# Designing a nanobody against a ChsH2 OB-fold protein

A phenylalanine on a helix near the target's N terminus is the landmark of this site. Around it lie small alanines, a tryptophan-proline-proline loop, several strands and an acidic turn. The target is a ChsH2 C-terminal OB-fold domain-containing protein, possibly just one domain of it, and the binder is a nanobody.

Target sequence: MESPAFTFAAHAARQELAYQVDAAGLPLWPPQVRGAGWRVSDGLGTVYATTTLRRAGEEPLDLSLVDLDDGVRLMSRIVGVAPEDVSIGMRVRLTWDGEVPLFTPEQDG

Starting nanobody: QVQLVESGGGLVQAGGSLRLSCAASGFTSFMFLAYWYRQAPGKEREWVAAIWLFEGSTEYADSVKGRFTISRDNAKNTVYLQMNSLKPEDTAVYYCYVLARRSYWGQGTQVTVSA

Modelled complex:
């Protein structure tokens, strides 16, 4: 029996950001056993919350909650902009670091 | 070079505990998802536990819920599986999986639970 995490990872290998819906068709995140179906996000969203992670010996990096237009809120990173320039309300679009879904500012919001 | 190094397997009596570790090194991107799965001889593989590494959300297979706990230490790039109340049917090779820039798999570590 495959886990929801395995199904998500299979989509990510194809650079598809999959999320689930429940029996009523409402979006679910993160993938979980009670999910009733899968959808692929169109990758557009808005920064709901943001912070800068600072770890010794490494460049600072962004950690953000992104509200996808699809109706899920996930934690990821905003890239392509300095972490301190990420702001609540910023429009973002899905990008990829290999198989990891990240987000970058949407140019023409 | 990216490596996953699994440890903590061994022989333990029923009712005992073991803690498995999956230490990741050489990653230049963050880890997004990790999970453990297991395979006993002559059986199909089965997933055990999963963790979403930034949010910390976890999921468990019914067979281990309440007995096993998956956790992480993001500062050490390490994922753990705490296995309590072990049963002989938990005997298997346990494998770690991590999703980062690509999928990575560990080599497996043997857990044997004697009656």

All structures and binding effects here are computed, not measured, and may be mistaken. Numbering runs sequentially along each chain, without an antibody scheme. Each step makes replacements in the template, the best nanobody so far.

## Step 1

Q: What do L99W/R102S do in CDR3?

A: They are expected to reduce affinity sharply. Binder L99 rests against target F8, A9 and E99, while binder R102 only grazes target E99. The variant has no reliable pose, so crowding by the bulky tryptophan is only a possibility.

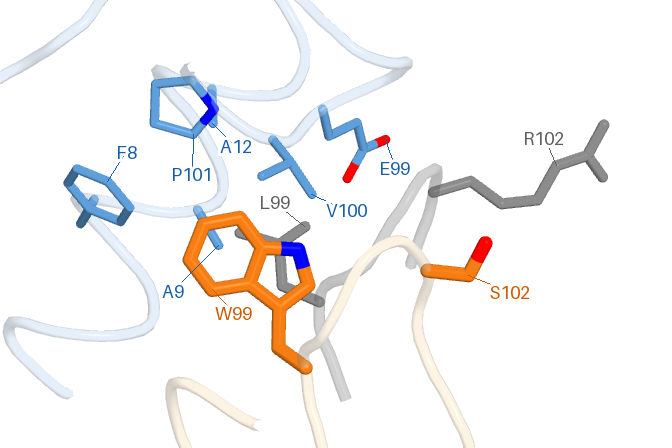
L99W/R102S near target F8, A9 and E99, with old side chains gray, new ones orange and target residues blue. Dashes in these pictures mark polar contacts in a single prediction; the text counts only contacts that most of the models share.

## Step 2

Q: How does S29N/F32R in CDR1 fare?

A: The pair is predicted to be strongly deleterious, and no dependable pose emerges. Binder S29 hardly reaches target D97, but binder F32 sits against target F8, V100 and P101. That nonpolar patch probably suits a charged arginine poorly.

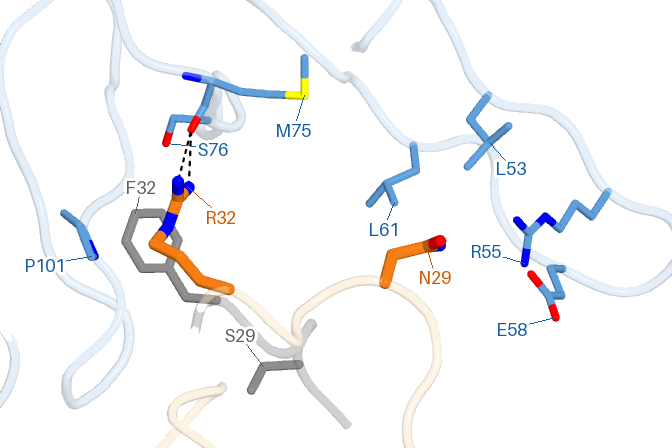
S29N/F32R with target R55, M75, S76 and P101.

## Step 3

Q: What follows from Y97R/R101K in CDR3?

A: Affinity is expected to fall. Binder K101 keeps the salt bridge to target D97 and the backbone hydrogen bond to target E99. Binder R97 only brushes target A9, where tyrosine packed, and binder E55 loses hold of target M75. With the lysine preserving the key bonds, Y97R is the likelier cause.

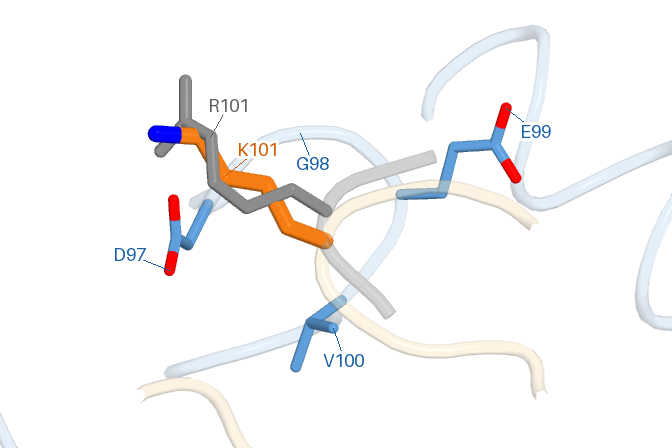
R101K beside target D97, G98, E99 and V100.

## Step 4

Q: What happens with F30W/R101I/R102K?

A: A large loss of affinity is predicted, with no trustworthy pose. In the template, binder F30 lies against target R77, V100 and L102, and binder R101 pairs with target D97. Isoleucine cannot make that salt bridge, and tryptophan needs more room, but their effects cannot be separated here.

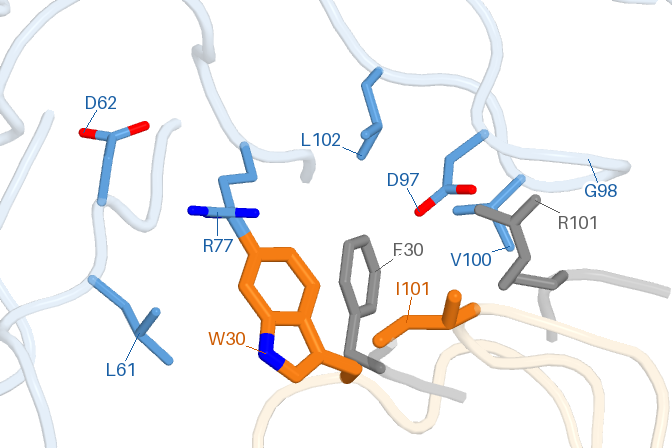
F30W and R101I with target R77, D97, V100 and L102.

## Step 5

Q: How do F32L/W52Y/F54Y, across CDR1 and CDR2, compare with the template?

A: They are predicted to be highly deleterious. Binder L32 no longer packs against target V100, binder Y52 gives up target F8 and W29, and binder Y54 loses target L63. Smaller or more polar side chains seem to cover this hydrophobic surface less well.

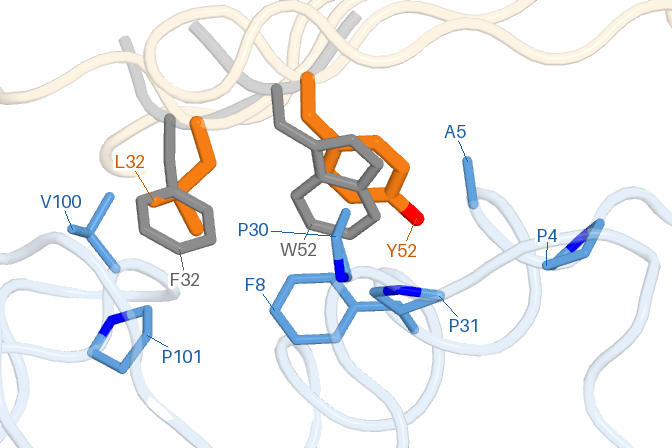
F32L and W52Y among target A5, F8, P30, P31 and P101.

## Step 6

Q: What is the effect of S29L/M31G/E55V?

A: Affinity is expected to drop steeply, and the variant cannot be placed with confidence. Binder S29 and M31 make little contact, whereas binder E55 hydrogen-bonds to target W29 and the backbone of target M75. Valine offers no polar group there, and glycine may also loosen CDR1.

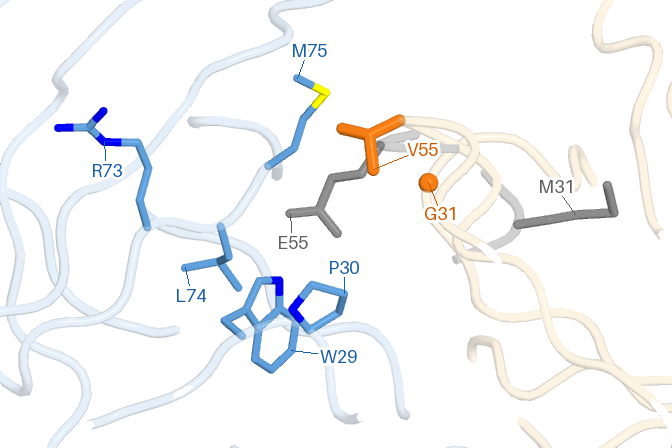
M31G and E55V near target W29 and M75, with the variant laid onto the earlier design's pose.

## Step 7

Q: Where does F54N/L99A lead?

A: To a design predicted to bind far more weakly, without a reliable pose. Binder F54 covers target L63 and M75, and binder L99 meets the helix at target F8 and A9. Polar asparagine and tiny alanine plausibly strip hydrophobic contact from both patches.

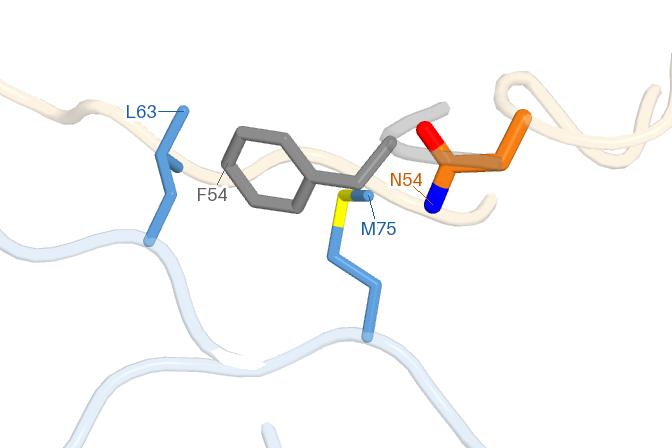
F54N beside target L63 and M75.

## Step 8

Q: What do F30I/Y35T do in CDR1?

A: They are expected to enhance affinity, and this design becomes the template. Binder I30 retains the packing on target R77, V100 and L102. Binder T35 barely reaches target A5, where tyrosine covered A5 and F6, and binder S103 loses its hydrogen bonds to target E99. These contacts do not explain the gain.

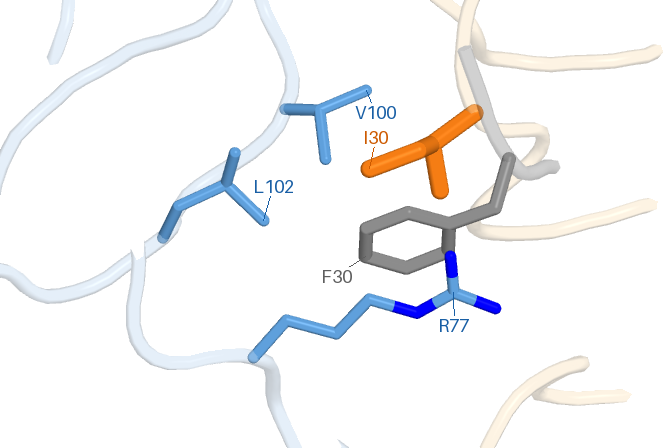
F30I against target R77, V100 and L102.

## Step 9

Q: How does the nanobody respond to T35D/R102E?

A: The pair is predicted to be beneficial and is carried forward. Like their predecessors, binder D35 and E102 only skim target A5 and E99, respectively. Elsewhere, binder W47 gains packing on target P4 and binder S103 regains a hydrogen bond to target E99, so the benefit may be indirect.

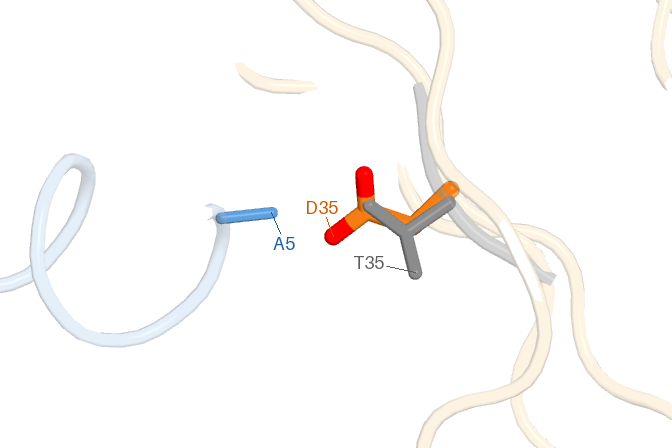
T35D near target A5.

## Step 10

Q: What comes of F54L/S57F/E102R?

A: Affinity is expected to rise, making this the new template. Binder L54 still packs on target L63, M75 and S76, though not on target R77, which the phenylalanine had come to reach. Binder F57 replaces serine against target P30, and aromatic rings often pair well with proline. The restored binder R102 stays peripheral. The credit cannot be divided from this step alone.

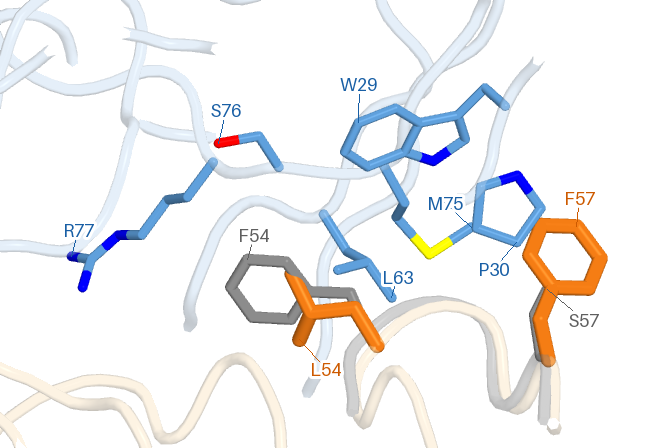
F54L and S57F with target P30, L63, M75 and S76.

## Step 11

Q: What do F32L/A100L/R102F bring?

A: They are predicted to be deleterious. Binder F102 gains packing on target G98 and E99, and binder L100 remains marginal. However, binder L32 barely meets target F8 and P101, and binder I30 loses target R77 and V100. As in step 5, leucine seems to fill the space less well than phenylalanine.

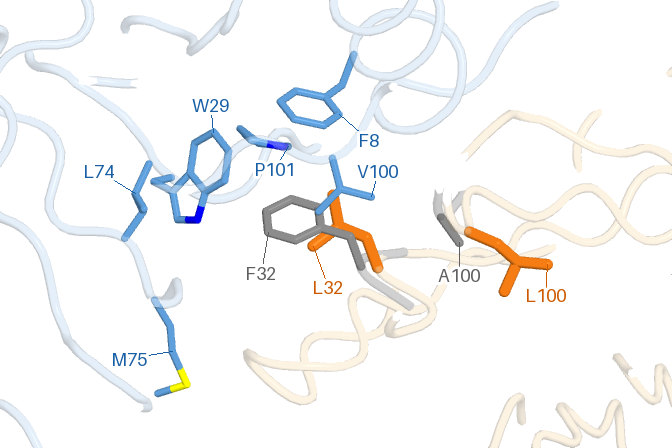
F32L and A100L near target F8, V100 and P101.

## Step 12

Q: How does A100G/R101K in CDR3 turn out?

A: It is predicted to be neutral, so the template stays. Binder position 100 makes only glancing contact with either residue. Binder K101 packs less on target D97 but keeps the salt bridge and the backbone bond to target E99, suggesting that either positive side chain can serve.

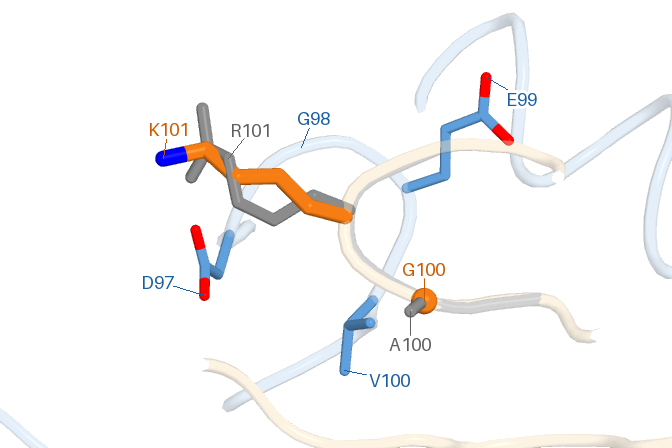
A100G/R101K along target D97, G98, E99 and V100.

## Step 13

Q: What is the result of L54F/S103F?

A: The pair is expected to reduce affinity greatly. Binder F54 touches the same target residues as leucine. Binder F103 trades a backbone hydrogen bond to target E99 for packing on target A9, while binder L99 loses target F8 and A9. The new CDR3 ring may push that leucine off the helix.

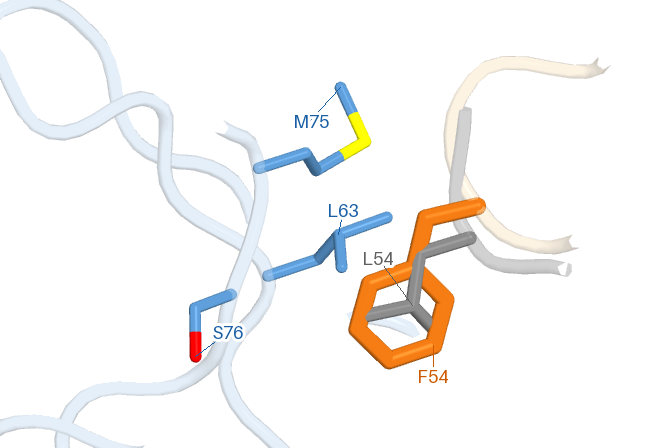
L54F against target L63, M75 and S76.

## Step 14

Q: What happens with F32Y/Y97P?

A: A strongly deleterious effect is predicted. Binder Y32 keeps its packing and adds a hydrogen bond to the backbone of target E99. Binder P97 loses a faint contact with target A9, and binder L99 and R101 pack less on the acidic turn. Proline may distort the base of CDR3, though the added hydroxyl could also be costly.

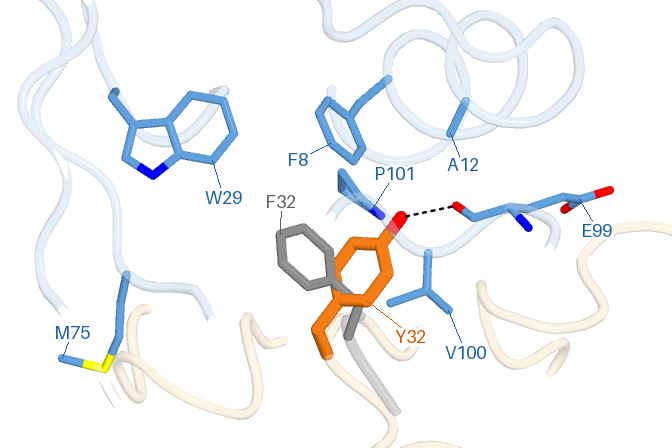
F32Y among target F8, E99, V100 and P101.

## Step 15

Q: How does I30W/R101N fare?

A: Weaker binding is predicted. Binder W30 adds target L102 to the contacts isoleucine made. Binder N101 keeps the backbone bond to target E99 but loses both packing and the salt bridge at target D97. The missing charge is a plausible cause, consistent with steps 4 and 12.

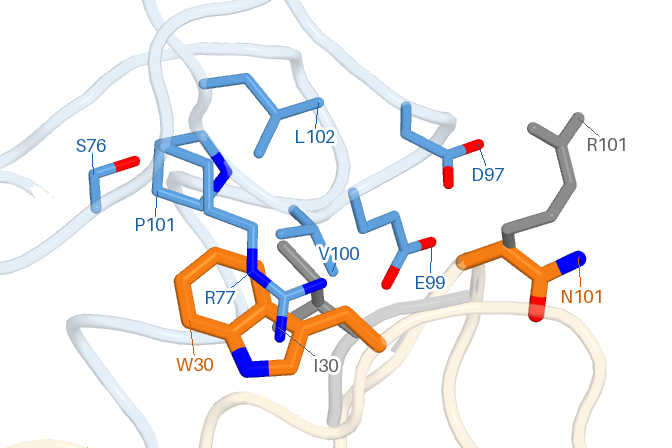
I30W/R101N with target R77, D97, E99 and L102.

## Step 16

Q: What do S29F/E55D do?

A: They are expected to leave affinity about the same, and the template is kept. Binder F29, like serine, only grazes target D97. The shorter binder D55 still packs on target M75 but loses the hydrogen bonds to target W29 and M75. New bonds from binder D35 and Y37 to target S3 may compensate.

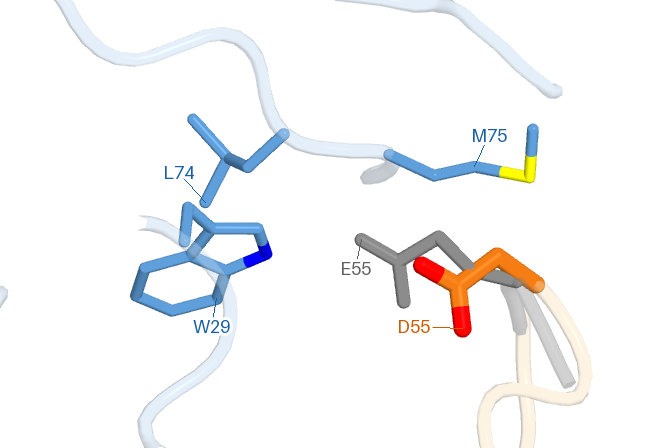
E55D beside target W29, L74 and M75.

## Step 17

Q: What follows from L54F/R102P?

A: These replacements are predicted to be deleterious. Binder F54 again matches the contacts of leucine. Binder P102 makes no steady contact, and its neighbors R101 and S103 both lose backbone hydrogen bonds to target E99. Proline probably bends CDR3 out of register, although L54F may contribute.

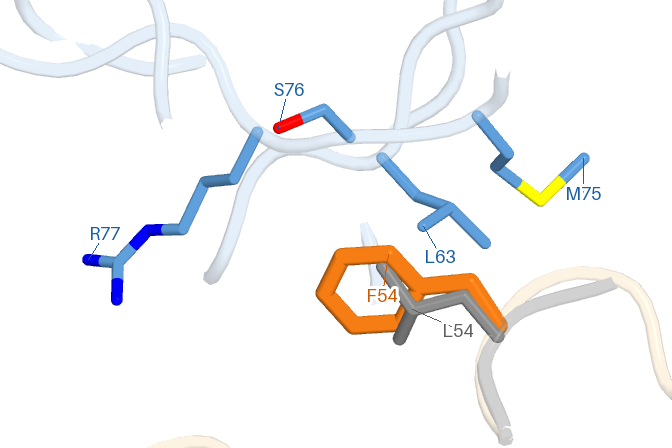
L54F with target L63, M75, S76 and R77.

## The best design

The template from step 10 is the best overall, with a confidently modelled interface and much higher predicted affinity than the start. Its net replacements are F30I/Y35D/F54L/S57F.

Final nanobody: QVQLVESGGGLVQAGGSLRLSCAASGFTSIMFLADWYRQAPGKEREWVAAIWLLEGFTEYADSVKGRFTISRDNAKNTVYLQMNSLKPEDTAVYYCYVLARRSYWGQGTQVTVSA

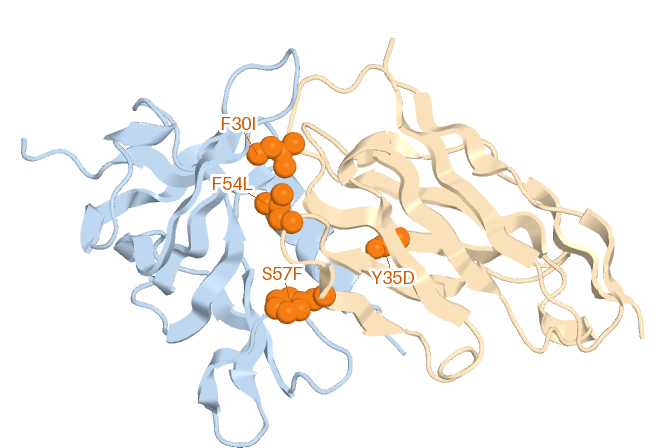
The final complex, with the target pale blue, the binder pale orange and side chains that differ from the start as orange spheres.

## What this target wants

The predictions favor hydrophobic cover around target F8, supplied by binder F32, W52 and L99. They also favor isoleucine at binder 30 against target R77 and V100, leucine at binder 54 against target L63 and M75, and phenylalanine at binder 57 on target P30. Binder 35 does not need its tyrosine. Because replacements came in groups, each individual preference is an inference.

Among polar contacts, the predictions favor arginine or lysine at binder 101 for target D97, and a CDR3 backbone able to hydrogen-bond with target E99. An acidic residue at binder 55 appears to suit the region of target W29 and M75.

Designs are predicted to fare worse when they replace binder F32, W52 or L99, remove the charge at 55 or 101, or put a polar group at 54. The same holds for proline at 97 or 102 and a bulky ring at 103.